Mutating a minibinder against a plasmid stabilization protein

The target is a plasmid stabilization protein from Burkholderiaceae.

Target sequence: MDLKFLHEALDRLETDAGFDHDLPQAVVRAYRKRLAVFRSATSRHDLLASRSLGMTCQAGGGRCRASLIDNFALVFEIVDDDSLVTVVSINSVESEMSI

Starting binder sequence: QKYSSKEFYEIAKKLPKPQRKFFYELFIDEDGDIEYDEKEIEMIVKWFDKVIKKLEENEIGKKLLKIMQSGNEEEFKEFFEKHPSEIYKLMRKQ

All structures and outcomes described here are computed predictions, not measurements, and real binding may differ.

Design 1. M43H, in helix 3 of the binder, ranks about level with the starting sequence, which serves as the first baseline. Neither version can be placed on the target with confidence, so there are no contacts from which to judge the more polar histidine. M43 stays.

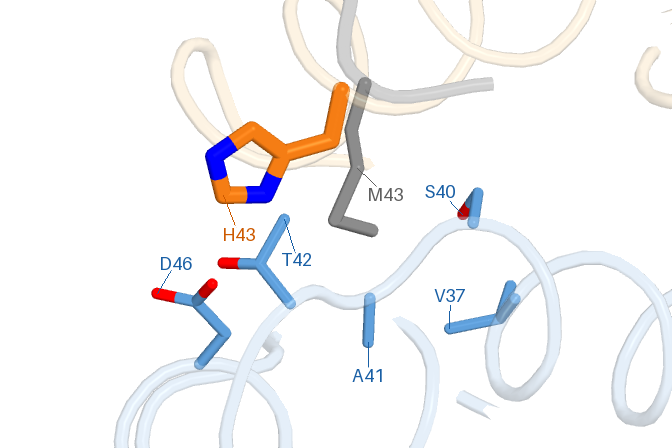
M43H, with the old side chain in gray, the new one in orange and target residues V37, S40, A41, T42 and D46 in blue. Here and below, any dashes link polar atoms that lie close in one sampled model; the description keeps to bonds found in a majority of the models.

Design 2. R92Q, in helix 5, is inferior by the score and is dropped. The mutation removes a positive charge, but with the binder's position still uncertain, no particular interaction can be blamed.

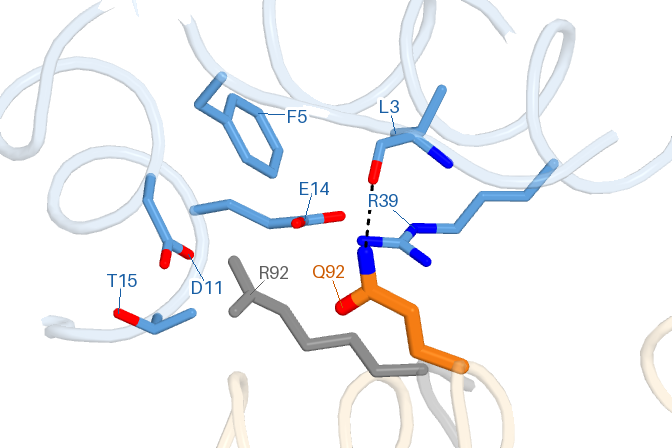
R92Q, shown with target residues including D11, E14, T15 and R39.

Design 3. With Y3V, in a loop near the binder's N-terminus, predicted affinity is essentially unchanged. Trading the aromatic ring for a small branched side chain leaves the complex poorly defined, and the baseline stands.

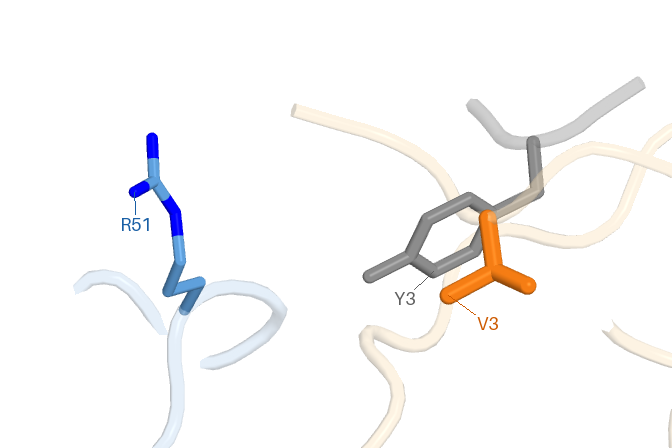
Y3V and target residue R51.

Design 4. I34A/Y88R, which alters a loop and helix 5, ranks higher and becomes the baseline. The binder now takes up a well-defined position, with A34 against target S52 and R88 against target R32. Two arginines repel electrostatically, but their flat guanidinium groups and long stems can pack together, which may offset that cost. Because the mutations arrive together, neither can be given the credit.

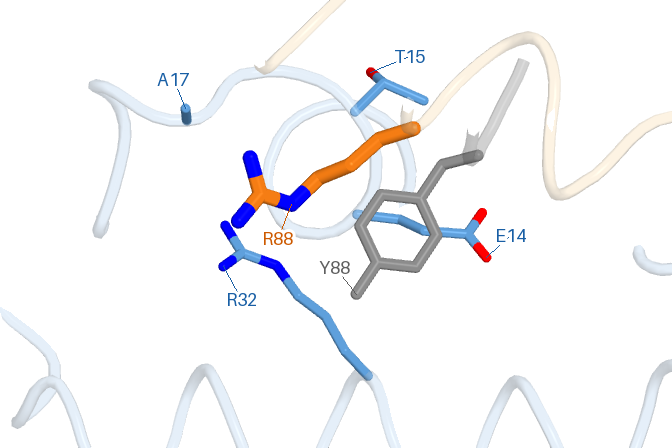
Y88R with E14, T15, A17 and R32 of the target.

Design 5. K2S/F27W/E40Q is expected to be a weaker binder and is not kept. In the baseline, loop residue K2 grazes target R51, F27 in helix 2 rests on target A36, and E40 in helix 3 forms hydrogen bonds with target S50 and S52. The mutant has no reliable placement. A neutral glutamine may accept those bonds less well, or tryptophan may be too bulky, but the effects cannot be separated.

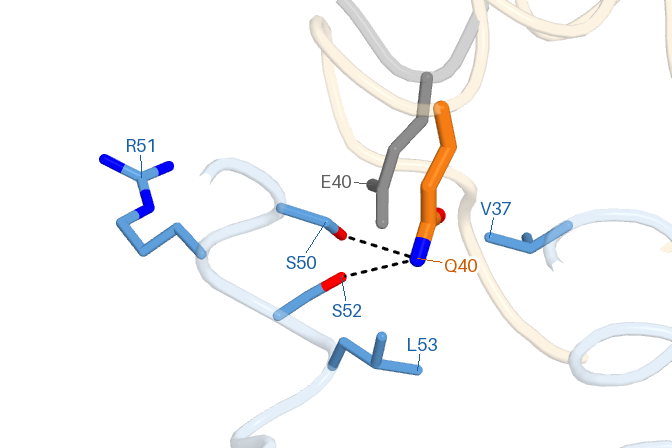
E40Q, shown with target residues including S50, R51 and S52.

Design 6. The loop mutation D37S brings a predicted gain and is carried forward. D37 lies against target R51 and bonds to its backbone, whereas the smaller, neutral serine only brushes target A49 and R51. The neighboring binder residues rearrange: E35 gains a backbone-to-backbone hydrogen bond with target S52, Y36 moves from target K33 and V37 to S52, D33 meets target I69, and K39 loses its salt bridge to target D46. Since serine itself does little, the benefit plausibly comes from this reseating of the loop.

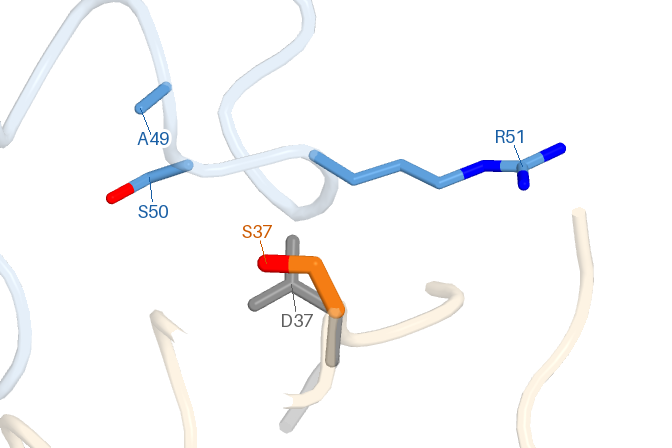
D37S with target A49, S50 and R51.

Design 7. Predicted affinity increases with K2L/K17L/G32D, and all three mutations enter the baseline. G32 hardly reaches target I69, but D32 packs against target I69 and K33 and forms salt bridges with K33 and R34, taking over contacts from binder D33. Binder D29 also settles against K33. L2 lies more closely on target R51 than the like-charged lysine does, while position 17, in helix 2, makes no lasting contact either way. A better-placed carboxylate is an appealing explanation, though no mutation is isolated here.

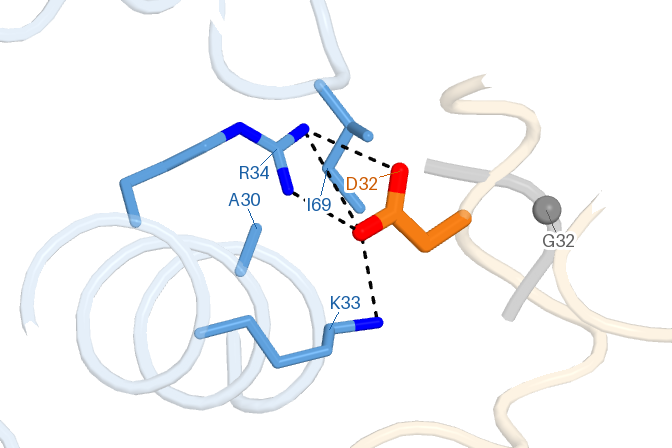
G32D with target A30, K33, R34 and I69.

Design 8. L2E makes no appreciable difference to the ranking, so L2 remains. Glutamate keeps the contact with target R51 and adds a salt bridge to it. The new ion pair may do little more than repay the cost of drawing both charges out of water.

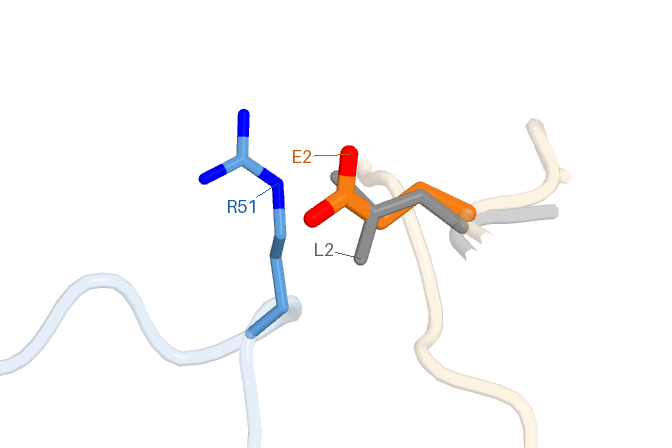
L2E and R51 of the target.

Design 9. F27M/Y36A/R92E produces a large predicted loss, and the baseline is retained. In that baseline F27 contacts target K33, Y36 contacts target S52, and R92 forms salt bridges with target D11 and E14. The mutant can no longer be positioned reliably. Placing a glutamate beside two acidic residues probably causes repulsion, although the removal of both aromatic rings may also contribute.

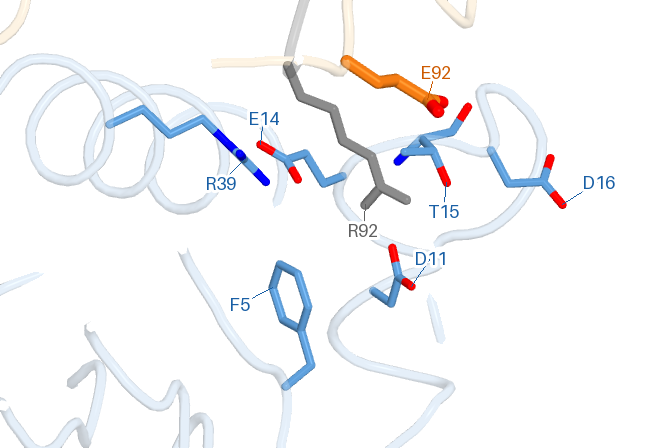
R92E, with the variant laid onto the earlier design's pose, and target residues including D11, E14, T15 and R39.

Design 10. P84E, in helix 5, is superior by the score and is adopted as the baseline. Like proline, glutamate sits against target A17, but it also forms a salt bridge with target R32, while binder R88 gives up its own contact with A17. The added negative charge likely helps both by pairing with R32 and by easing the repulsion between that residue and R88.

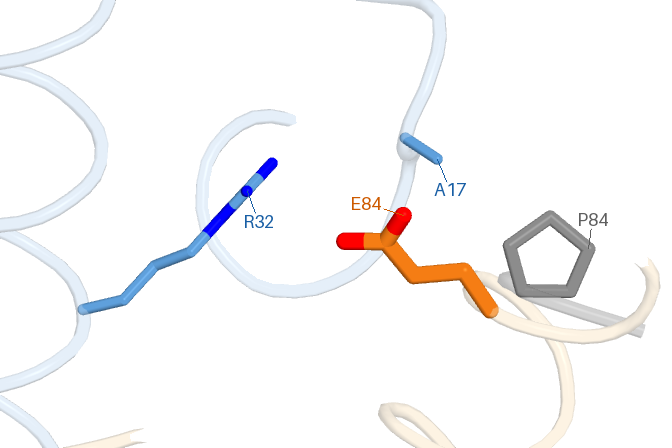
P84E with target A17 and R32.

Design 11. F27L ranks far lower and is discarded. The phenylalanine in helix 2 packs against target K33, which leucine scarcely reaches. In the adjoining loop, D31 also loses contact with target A26, and D32 with target I69. The broad ring appears to offer a surface for the hydrocarbon stem of the lysine and to help hold the acidic loop in place, roles for which hydrophobicity alone seems insufficient.

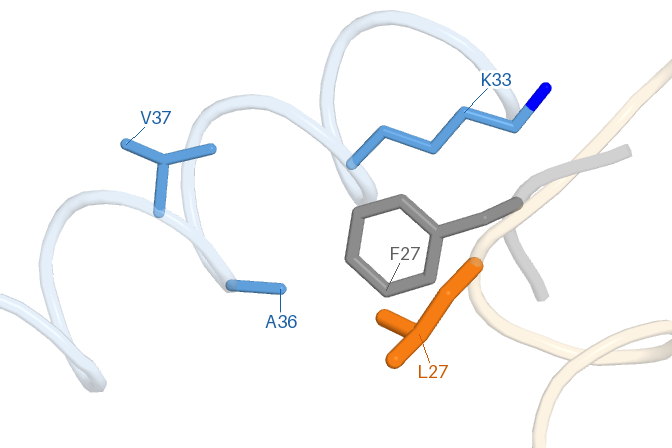
F27L with K33, A36 and V37 of the target.

Design 12. The loop mutation E35V leaves predicted affinity about where it is and is not taken up. Both residues make the same backbone-to-backbone hydrogen bond with target S52. That bond uses no side-chain atoms, which probably explains why a change of both charge and shape is tolerated.

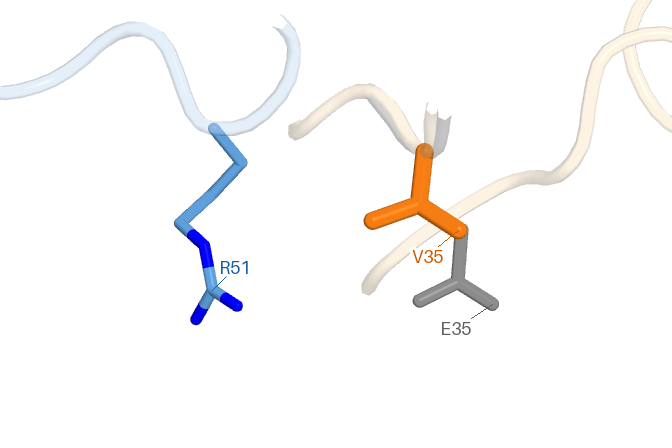
E35V and target R51.

Design 13. E35V/K39F ranks on a par with the baseline, which stays in place. V35 again preserves the backbone bond. In helix 3, K39 has no stable partner, whereas F39 lies against target D46 and A49. Binder S37 also gains contacts with target A49 and R51, and binder E40 with target S52. The contacts do not explain why this fuller interface brings no advantage.

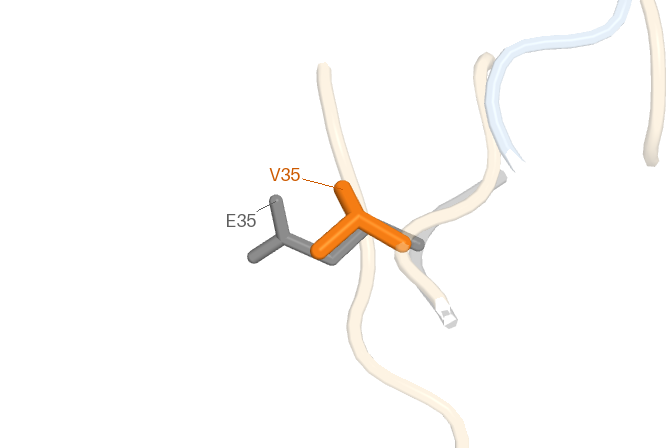
E35V, with no target residue near enough to be drawn.

Design 14. R88L is expected to be a much weaker binder, so the arginine in helix 5 is kept. Leucine maintains the contact with target T15 but loses the one with target R32. Although this removes a close pair of positive charges, the result suggests that the long arginine's packing against R32, with binder E84 nearby to balance the charge, outweighs the repulsion.

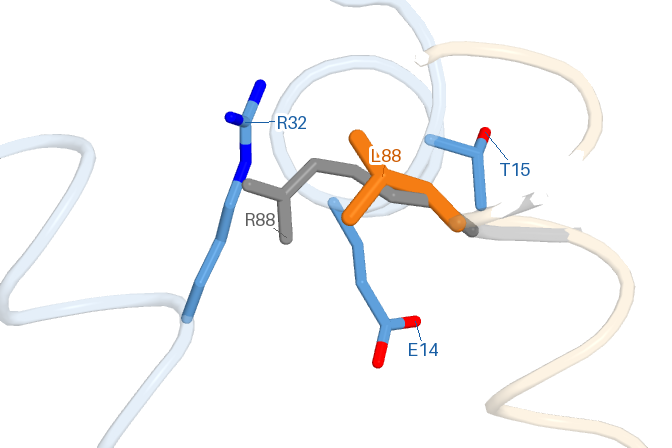
R88L with target E14, T15 and R32.

Design 15. Predicted affinity decreases with F27L/M43F, and neither mutation is retained. L27 only skims target K33 and A36, and binder D32 no longer packs against K33. In helix 3, F43 keeps the methionine's contacts with target S40, A41 and D46 and adds V37, while binder S37 gains a hydrogen bond to the backbone of target A49. The loss is smaller than for F27L alone, so the ring at position 43 may compensate in part, but it is untested on its own.

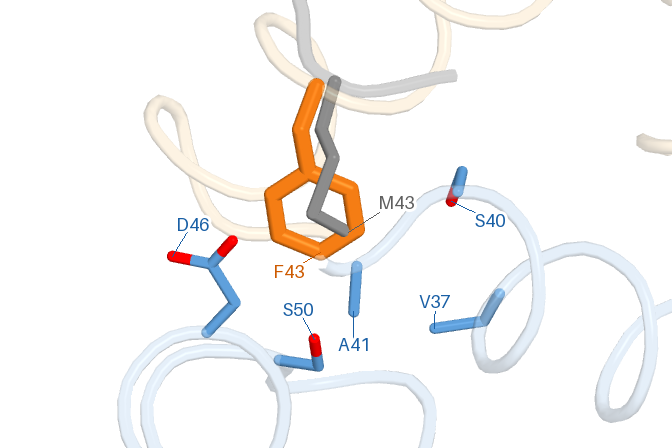
M43F with target V37, S40, A41, D46 and S50.

Design 16. D29Y/E35F, a pair of loop mutations, is inferior by the score and is set aside. D29 forms salt bridges with target R29 and K33, whereas tyrosine finds no consistent partner, and binder D32 slips away from target I69. F35 retains the backbone bond to target S52. Given the tolerance for valine at position 35, the missing charge at 29 is the likelier cause, though a cost from F35 cannot be excluded.

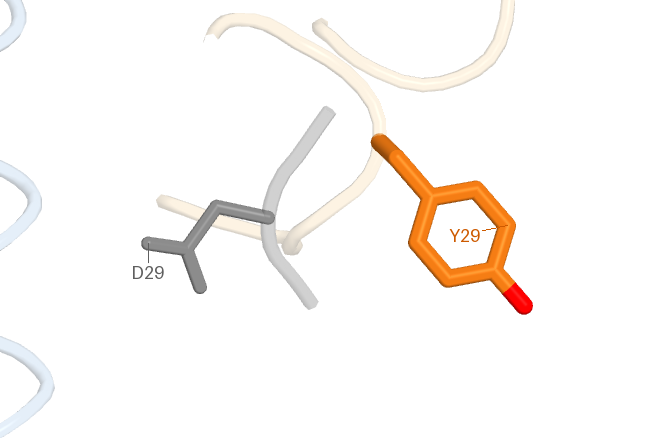
D29Y, with the old binder laid onto the new pose and no target residue near enough to be drawn.

Design 17. D29E/E35H/R88S ranks far lower, leaving the baseline unchanged. E29 keeps the negative charge but not the salt bridges, which suggests that side-chain length matters here, and binder D31 loses its hold on target A26 and R29. H35 keeps the backbone bond. S88, like leucine, touches target T15 but not R32, and binder S85 loses its hydrogen bond to the backbone of target A17. Changes at both the acidic loop and helix 5 may therefore contribute.

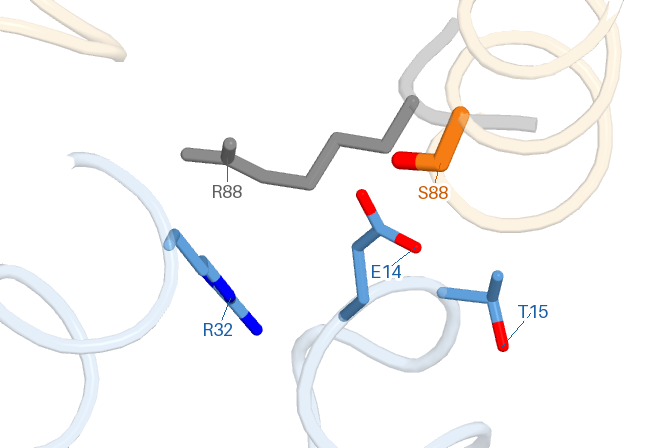
R88S with E14, T15 and R32 of the target.

The best design overall is design 10, which carries K2L/K17L/G32D/I34A/D37S/P84E/Y88R. It ranks far higher than the starting sequence, and its interface is predicted with confidence.

Final binder sequence: QLYSSKEFYEIAKKLPLPQRKFFYELFIDEDDDAEYSEKEIEMIVKWFDKVIKKLEENEIGKKLLKIMQSGNEEEFKEFFEKHESEIRKLMRKQ

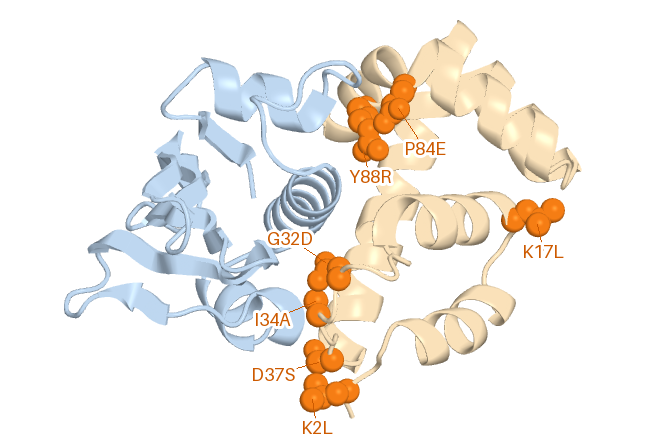
The final complex, with the target in pale blue, the binder in pale orange and the side chains that differ from the start as orange spheres.

The predictions favor a binder that matches the target's charged patches. Short acidic side chains at binder positions 29, 31 and 32 face target R29, K33 and R34, supported by a phenylalanine at 27. In helix 5, a glutamate at 84 and a long arginine at 88 share target R32, while an arginine at 92 pairs with target D11 and E14.

In binder helix 3, E40 supplies hydrogen bonds to target R51 and S52, and the large nonpolar M43 and W47 cover the surface around target A36, S40 and A41, although W47 is never varied. The preferred binder loop has small residues at 34 and 37 and bonds to target S52 through the backbone of position 35, where glutamate and valine serve about equally, as do leucine and glutamate at position 2.

The predictions argue against replacing the ring at 27 with leucine, shortening residue 88 or removing the positive charge at 92, and, less certainly, against altering D29 or E40. They also caution against judging a contact by its appearance: an extra salt bridge or added packing may bring no predicted gain, while a pair of like charges may be worth keeping.